# Design review: a minibinder for a peptidase M15A domain

The starting design is a 64-residue minibinder that lays a loop and the helix after it across its target, a peptidase M15A C-terminal domain-containing protein.

Target sequence: MPHKISQHFHRIEFACNCGCGFDTVDVDTLAILEAARTHFGRPVVVNSGCRCPEYTAKVGGAPNSQHTLGRAADIRVQGVEPDEVYDWLAANFPATSLGRYQTFTHVDTRTHGPARW

Starting binder: NEIKRLFNKLSFKKKKIVSKEFRKFMKAQGVEPEPPELDYLSEMIMNQPPDRQKFAIKLMKKLL

Backbone model:
């Protein structure tokens, strides 16, 4: 059985897409995603969670990416527009860093924020 | 869309240049983004204010 780490999420959903096994998502990041899941009442899909340094370089991410710390998740909420997800998170989690994309929302719990883009 | 069209014509190396230079431009405006995976960089740019989008278009045209 997949390892359930919260009410709605299993650990594997956060694993690095390269298959290395890096899956130690930050507890504060997980709590924010759970809040989004509860609020929207719809499945939250994690497109990218943890991302090891080697894979980060391969996909052109930054060496100091919050994904390499397990503090970031790129998410969609099924049936909810990414802008709506962004706007709700921005209003309800003022200390959280957020990135606006056409097809997903970036969420991270960086310690020197918030950054909004 | 012009941003997606221009970006998709760039090599991986040139896409990395766009990512670095776009991040520099945003940092000069006081914004510290997480640079995305390159496959999603055009999506980020498309959701930015017009001055940032214009900067990116000019940069990509120069690199082509």
């Amino acid at each position: 059985m997949p390892h359930k780490i919260s009410q709605h999420f299993h650990r594997i959903e956060f694993a690095c897409n390269c298959g290395c096994g890096f899956d130690t998502v930050d507890v504060d990041t997980l709590a924010i995603l759970e809040a989004a899941r509860t609020h929207f009442g719809r499945p939250v899909v994690v497109n990218s969670g943890c991302r090891c340094p080697e894979y980060t370089a391969k996909v052109g991410g930054a060496p100091n990416s919050q994904h390499t710390l397990g503090r970031a998740a790129d998410i969609r909420v099924q049936g909810v527009e990414p802008d709506e997800v962004y706007d709700w998170l921005a209003a309800n989690f003022p200390a959280t860093s957020l990135g606006r994309y056409q097809t997903f929302t970036h969420v991270d719990t960086r310690t020197h924020g918030p950054a909004r883009w | 869309n012009e941003i997606k069209r221009l970006f998709n014509k760039l090599s991986f190396k040139k896409k990395k240049i766009v990512s670095k230079e776009f991040r520099k431009f945003m940092k000069a405006q006081g914004v510290e983004p997480e640079p995305p995976e390159l496959d999603y960089l055009s999506e980020m740019i498309m959701n930015q204010p017009p001055d940032r989008q214009k900067f990116a278009i000019k940069l990509m045209k120069k690199l082509l």

All structures and binding changes here are computed, and none has been confirmed by measurement.

The binder's loop runs from the target's Arg110 and Trp117 past Ala62 to Val59. Within it, Glu34 sits among the target's Ser65, His67, His106 and Trp117, and both Glu34 and Glu37 form salt bridges with the target's Arg51. The binder's third helix begins at Leu38 and covers the target's Arg100 to Phe104. Each mutant is built from the best design so far, the incumbent, and compared with it.

## 1. Glu34Tyr

The Glu34Tyr mutant is predicted to associate with the target far less readily than the starting design. The binder's Glu34 pairs with the target's Arg51 and hydrogen-bonds to Ser65 and the Gln66 backbone. Tyrosine is bulkier and uncharged, so it probably fits this polar site badly, though the mutant has no reliable bound model to inspect.

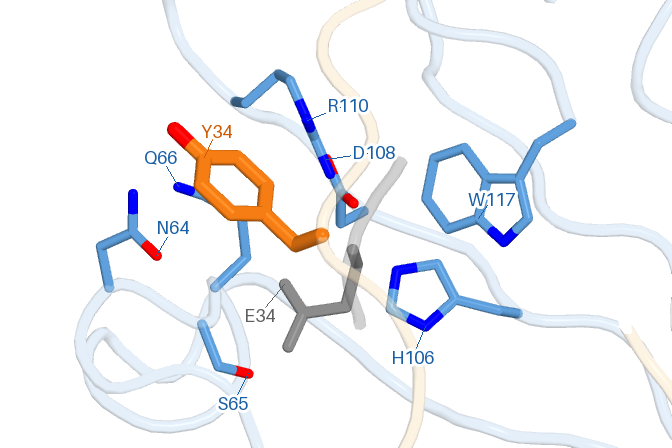
Glu34Tyr near the target's Ser65, Gln66 and His106, with the old side chain gray, the new one orange and target residues blue. The close-ups each come from a single predicted structure, whose polar contacts are dashed; some don't hold up in repeat predictions, and the text doesn't count them.

## 2. Pro35Met and Glu43Arg

Together, Pro35Met and Glu43Arg greatly weaken predicted binding. The binder's Pro35 rests against the target's Ala62, while Glu43, in the third helix, hydrogen-bonds to Thr103 and the backbone of Gln102 and Thr103. Methionine loosens the loop, and arginine replaces a hydrogen-bond acceptor with a long donor. Either could explain why no dependable complex emerges.

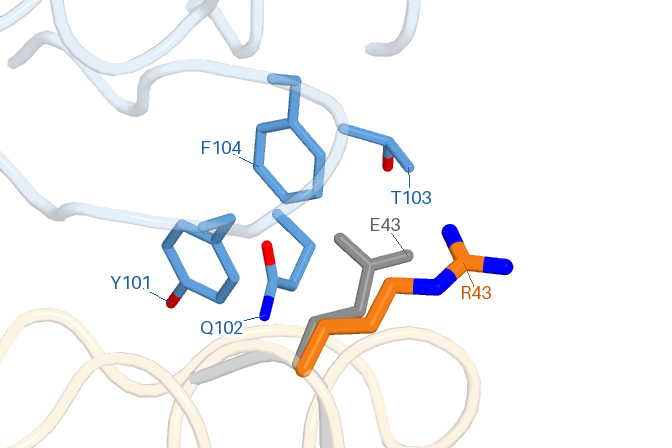
Glu43Arg, overlaid on the incumbent's pose, beside the target's Tyr101 to Phe104.

## 3. Phe12Glu, Glu34Leu, Tyr40Ile and Gln48Trp

This mutant is expected to bind much worse, and its position on the target is uncertain. Leucine cannot make the polar bonds of the binder's Glu34, and isoleucine removes the ring that Tyr40 sets against the target's Phe104. Phe12, in the second helix, only grazes the target near Lys58, and Gln48 leans on Trp117. Losing Glu34 is a plausible cause, but no swap is isolated.

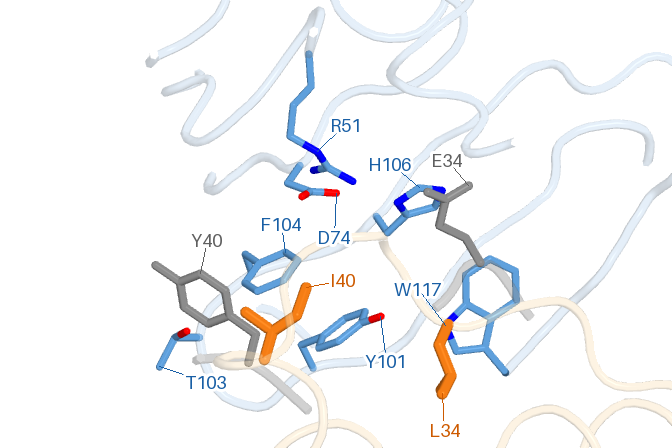
Glu34Leu and Tyr40Ile, overlaid on the incumbent's pose, with the target's Arg51, Phe104, His106 and Trp117.

## 4. Phe12Leu and Met44Asn

With Phe12Leu and Met44Asn, modelled recognition of the target is far poorer. The binder's Met44 lies against the target's Tyr101 and Trp117, aromatic surfaces that suit a flexible, nonpolar chain better than a short amide. Phe12 has little target contact to lose, though it could support the binder's fold. No trustworthy arrangement is found to separate these explanations.

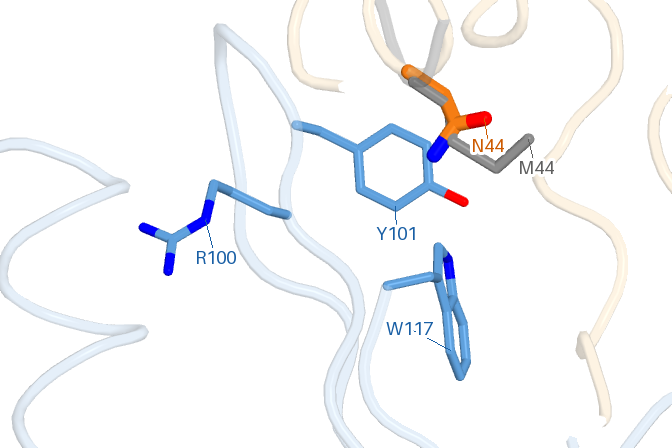
Met44Asn, overlaid on the incumbent's pose, near the target's Arg100, Tyr101 and Trp117.

## 5. Glu34Asp and Glu43Gln

The mutant carrying Glu34Asp and Glu43Gln is predicted to associate more readily, and it becomes the incumbent. The binder's Asp34 keeps the hydrogen bonds to the target's Ser65 and Gln66 but no longer reaches Arg51 or His67. Glu37 also loses its bridge to Arg51, and Asn47 leaves the target's Tyr101. Gln43 preserves the glutamate's contacts without the charge. These changes offer no clear explanation for the gain.

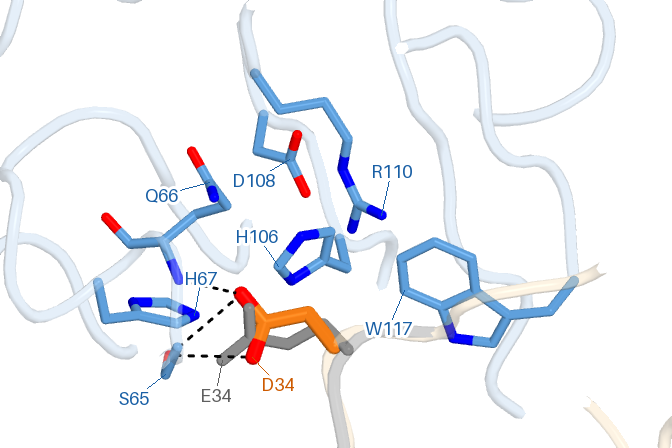
Glu34Asp among the target's Ser65, Gln66, His67, His106 and Trp117.

## 6. Pro35His

Pro35His sharply weakens computed binding. The binder's proline sits against the target's Ala62, whereas histidine meets Gly61 and Tyr101 instead. Proline restricts the backbone, so the likely cost is a less well-shaped loop right beside residue 34, which the new contacts do not repay.

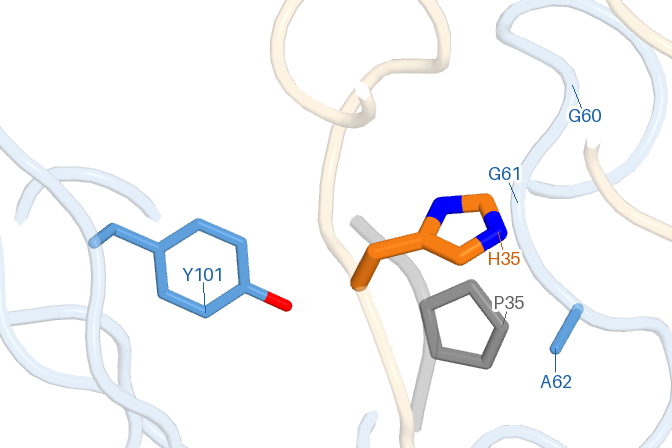
Pro35His beside the target's Gly60, Gly61, Ala62 and Tyr101.

## 7. Arg23Glu, Pro35Lys, Leu38Trp and Gln43Ile

These swaps give a mutant expected to bind far worse, with no credible placement on the target. The binder's Arg23, in the second helix, and Pro35 both touch the target's Ala62, and Leu38 lies against Gly60. The mutant reverses a charge, removes the proline and enlarges the leucine. Isoleucine also lacks the amide that Gln43 offers the target's Thr103. Any of these could contribute.

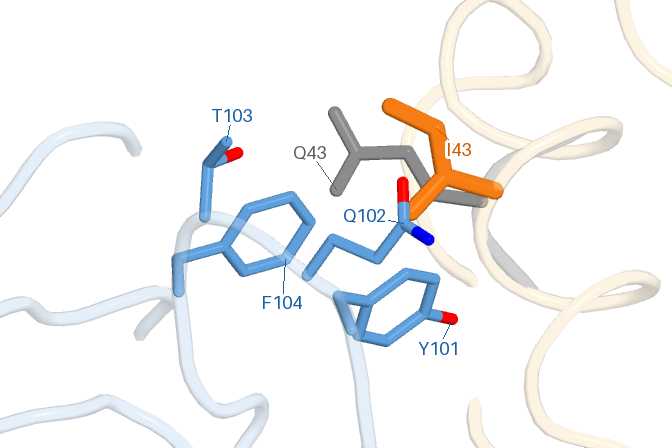
Gln43Ile, overlaid on the incumbent's pose, beside the target's Tyr101 to Phe104.

## 8. Leu38Tyr

In the Leu38Tyr mutant, predicted recognition is much poorer. The binder's Leu38 makes a backbone-to-backbone hydrogen bond with the target's Val59 and nestles against Gly60. Tyrosine has the same backbone groups, so its larger ring may prevent that close approach or disturb the binder's own packing. The modelled complex is too uncertain to say which.

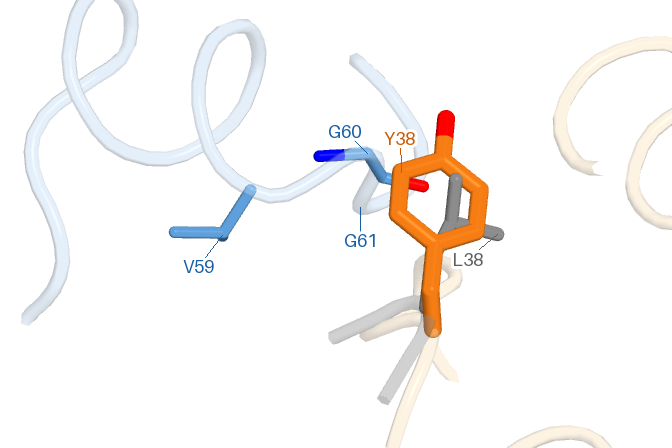
Leu38Tyr, overlaid on the incumbent's pose, next to the target's Val59, Gly60 and Gly61.

## 9. Asp34Ser, Leu38Tyr, Tyr40Gly and Gln43Glu

This mutant is modelled as associating far less readily, and it finds no convincing pose. Leu38Tyr is damaging alone and may be enough to explain that. The binder also loses its carboxylate near the target's Ser65 and its ring against Phe104, while position 43 regains a negative charge. Their separate effects cannot be read here.

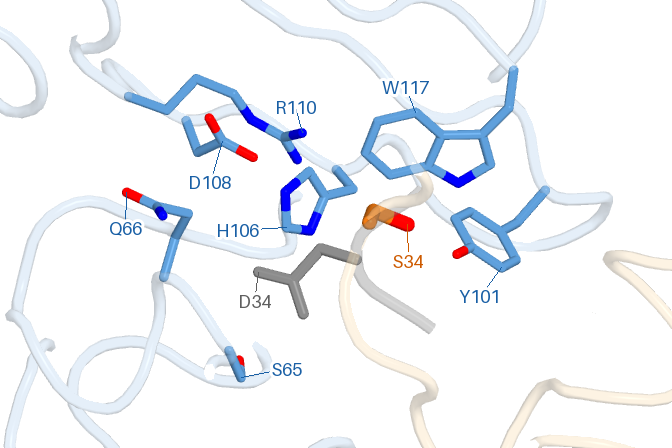
Asp34Ser, overlaid on the incumbent's pose, near the target's Ser65, Gln66, His106 and Trp117.

## 10. Asp34Glu

Asp34Glu strengthens predicted binding and is carried forward. With an extra methylene, the binder's residue 34 again reaches the target's Arg51 and His67. Glu37 recovers its bridge to Arg51, and Tyr40 gains contact with the target's Tyr101. Reach therefore seems to matter here.

This incumbent differs from the start only by Glu43Gln, which identifies that swap as the helpful part of mutant 5. A neutral amide may be easier to bury against the target's backbone than a carboxylate.

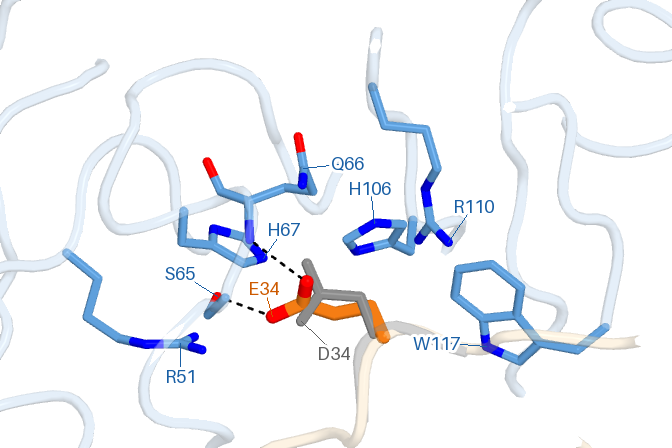
Asp34Glu with the target's Arg51, Ser65, His67 and His106.

## 11. Met44Leu and Asn47Asp

With Met44Leu and Asn47Asp, the binder is expected to hold the target much less well. Leu44 still touches the target's Tyr101 and Trp117. Asp47 trades contact with Arg100 for a hydrogen bond to the Gln102 backbone, and the binder's Glu34 gains a salt bridge with Arg110. However, Gln43 loses its close fit against the target's Tyr101 to Thr103. The helix may sit less snugly, and either swap could be responsible.

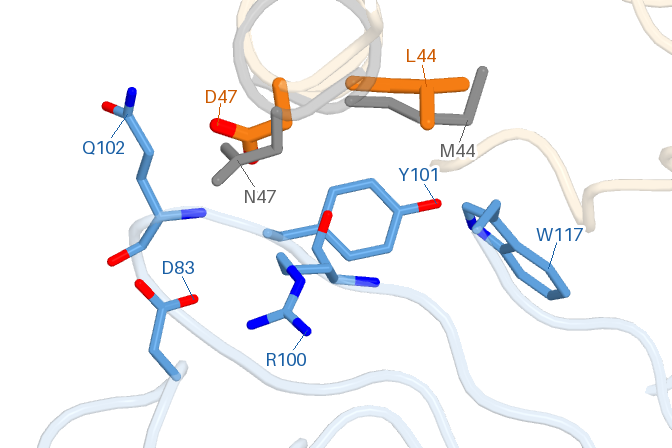
Met44Leu and Asn47Asp near the target's Asp83, Arg100, Tyr101, Gln102 and Trp117.

## 12. Glu34Asp and Pro36Leu

Modelled recognition is poorer with Glu34Asp and Pro36Leu. The binder's Asp34 again falls short of the target's Arg51 and His67, while Leu36 keeps the proline's contact with Tyr101. The binder's Pro35 now meets the target's Asn64 and Ser65, and Glu37 rests against Arg51. The shorter acid is already known to be less favored, so the loss cannot be pinned on leucine.

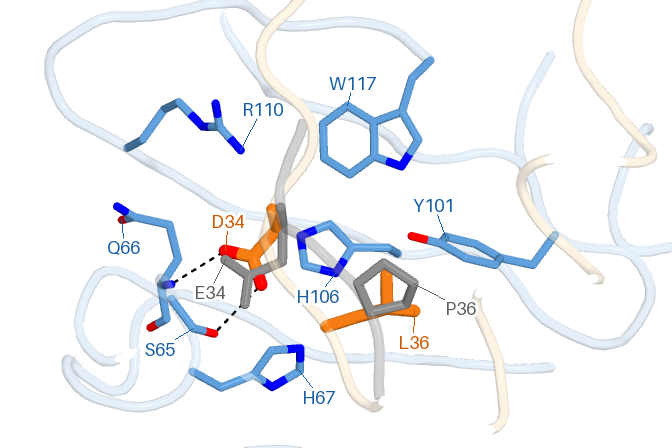
Glu34Asp and Pro36Leu with the target's Ser65, His67, Tyr101 and Trp117.

## 13. Glu32Asp, Glu34Arg, Glu37Lys and Leu38Lys

This mutant is predicted to associate far less readily, and no reliable complex forms in the model. Both binder acids that pair with the target's Arg51 become positive, and another positive charge replaces Leu38 beside Gly60. Repulsion is a reasonable inference. Glu32Asp looks milder, since that residue bonds to the target's Arg110 through its backbone, but it is not tested alone.

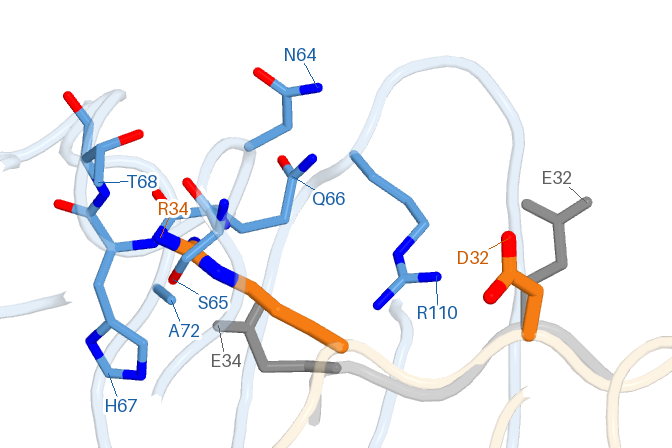
Glu34Arg and Glu32Asp, overlaid on the incumbent's pose, near the target's Ser65, Gln66, His67 and Arg110.

## 14. Val31Asn

Val31Asn weakens computed binding. The binder's Val31, in the loop, only brushes the target's Arg116 and Trp117, while asparagine adds a hydrogen bond to the Arg116 backbone. The contacts do not explain the decline. An exposed hydrogen bond may gain little over water, and valine may help shape the loop.

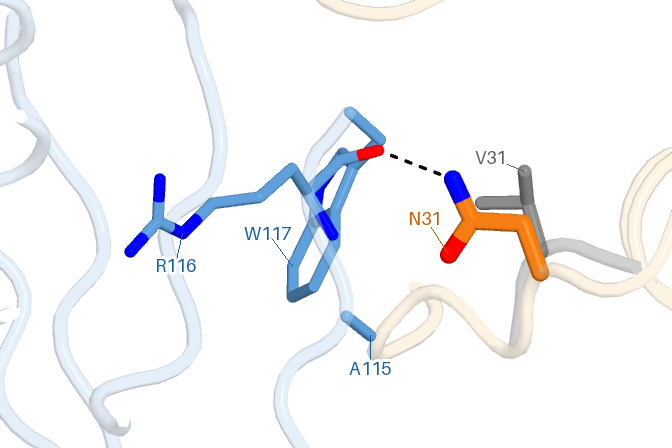
Val31Asn beside the target's Ala115, Arg116 and Trp117.

## 15. Glu32Arg, Pro36Phe, Glu37Tyr and Asn47Gln

The expected binding of this mutant is far worse, and its docking is unresolved. Tyrosine cannot keep the salt bridge from the binder's Glu37 to the target's Arg51, and phenylalanine replaces the rigid proline against Tyr101. Arg32 brings positive charge near the target's Arg110, while Gln47 lengthens the side chain beside Arg100. The loop swaps look the more disruptive, but none is isolated.

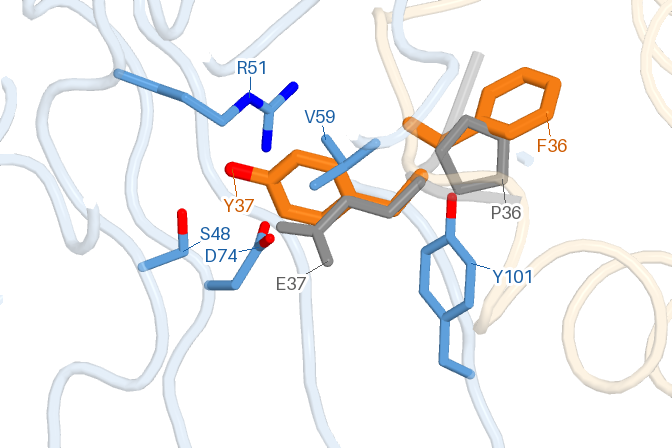
Glu37Tyr and Pro36Phe, overlaid on the incumbent's pose, near the target's Arg51, Val59 and Tyr101.

## 16. Tyr40Gln

In the Tyr40Gln mutant, predicted recognition is far poorer. The binder's Tyr40 lies against both Tyr101 and Phe104 of the target, whereas glutamine keeps only Phe104. This single swap suggests that the aromatic patch needs a broad ring, which a slender polar chain cannot replace.

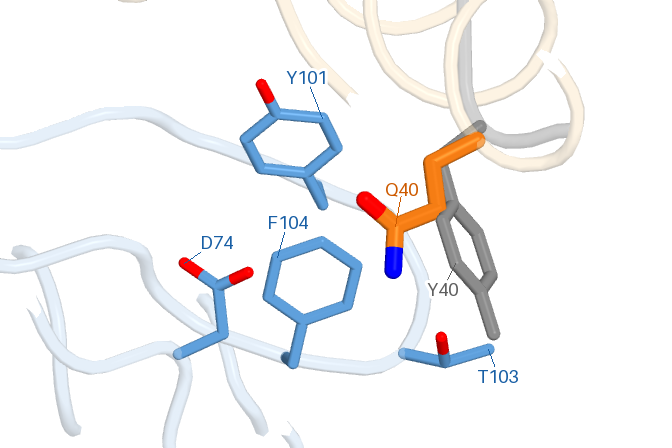
Tyr40Gln with the target's Tyr101, Thr103 and Phe104.

## 17. Arg23Tyr, Val31Asn, Glu34Leu and Pro35Val

This mutant is modelled as associating much less readily, with no pose that can be trusted. It includes the unfavorable Val31Asn, removes the binder's acid facing the target's Arg51 and replaces the proline against Ala62. Those changes probably suffice. Arg23 only skims the target's Ala62, and the effect of tyrosine there remains unknown.

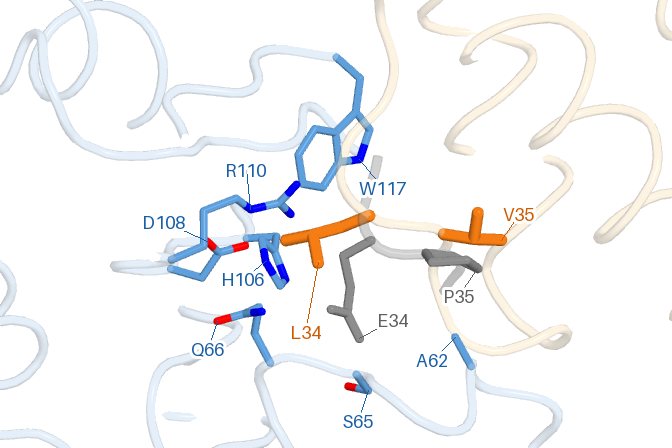
Glu34Leu and Pro35Val, overlaid on the incumbent's pose, near the target's Ala62, Ser65, His106 and Trp117.

## 18. Phe12Trp, Arg23Phe, Tyr40Phe and Asn47Arg

These swaps strengthen predicted binding, and the mutant becomes the incumbent. The binder's Trp12 settles against the target's Lys58 and Val59, where phenylalanine only grazed Lys58. Arg47 forms a salt bridge with the target's Asp83 and lies along Arg100, Tyr101 and Gln102, despite sharing Arg100's charge.

Phe40 keeps both aromatic contacts without the hydroxyl, and Phe23 has no consistent target contact. The binder's Glu34 loses touch with the target's His67 and His106. Trp12 and Arg47 are plausible sources of the gain, but no swap can be credited alone.

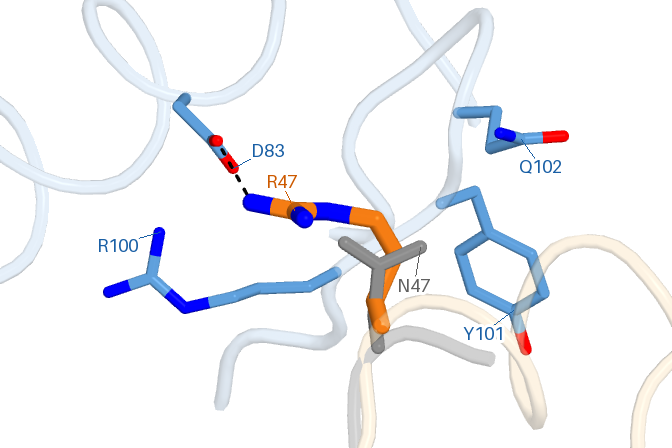
Asn47Arg with the target's Asp83, Arg100, Tyr101 and Gln102.

## The resulting design and what the target favors

Mutant 18 is the best design overall, with a confidently modelled interface and far better predicted binding than the start. It carries Phe12Trp, Arg23Phe, Tyr40Phe, Glu43Gln and Asn47Arg.

Final binder: NEIKRLFNKLSWKKKKIVSKEFFKFMKAQGVEPEPPELDFLSQMIMRQPPDRQKFAIKLMKKLL

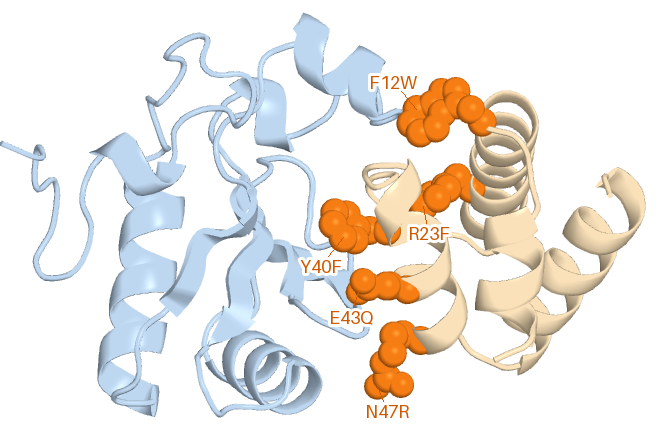
The whole final complex, with the target pale blue, the binder pale orange and side chains that differ from the start as orange spheres.

In the binder's loop, the predictions favor glutamate at 34, long enough to reach the target's Arg51 while bonding to Ser65 and Gln66. They also favor Val31 and Pro35. Pro36 and Glu37 are worth retaining for their contacts, although neither is tested alone.

In the third helix, the predictions favor leucine at 38 against the target's Gly60, an aromatic ring at 40 against Tyr101 and Phe104, and neutral glutamine at 43 beside Thr103. Methionine at 44 covers the target's Tyr101 and Trp117. Arginine at 47 reaches Asp83, and tryptophan at 12 in the second helix extends the interface to Lys58 and Val59, but these two are supported only as part of a combination.

The predictions argue against removing or reversing the negative charge facing the target's Arg51, replacing the binder's Pro35, enlarging Leu38 or giving up the ring at 40. An added hydrogen bond is not enough reason to keep a swap, since the models favor a well-fitted loop and helix over isolated new contacts.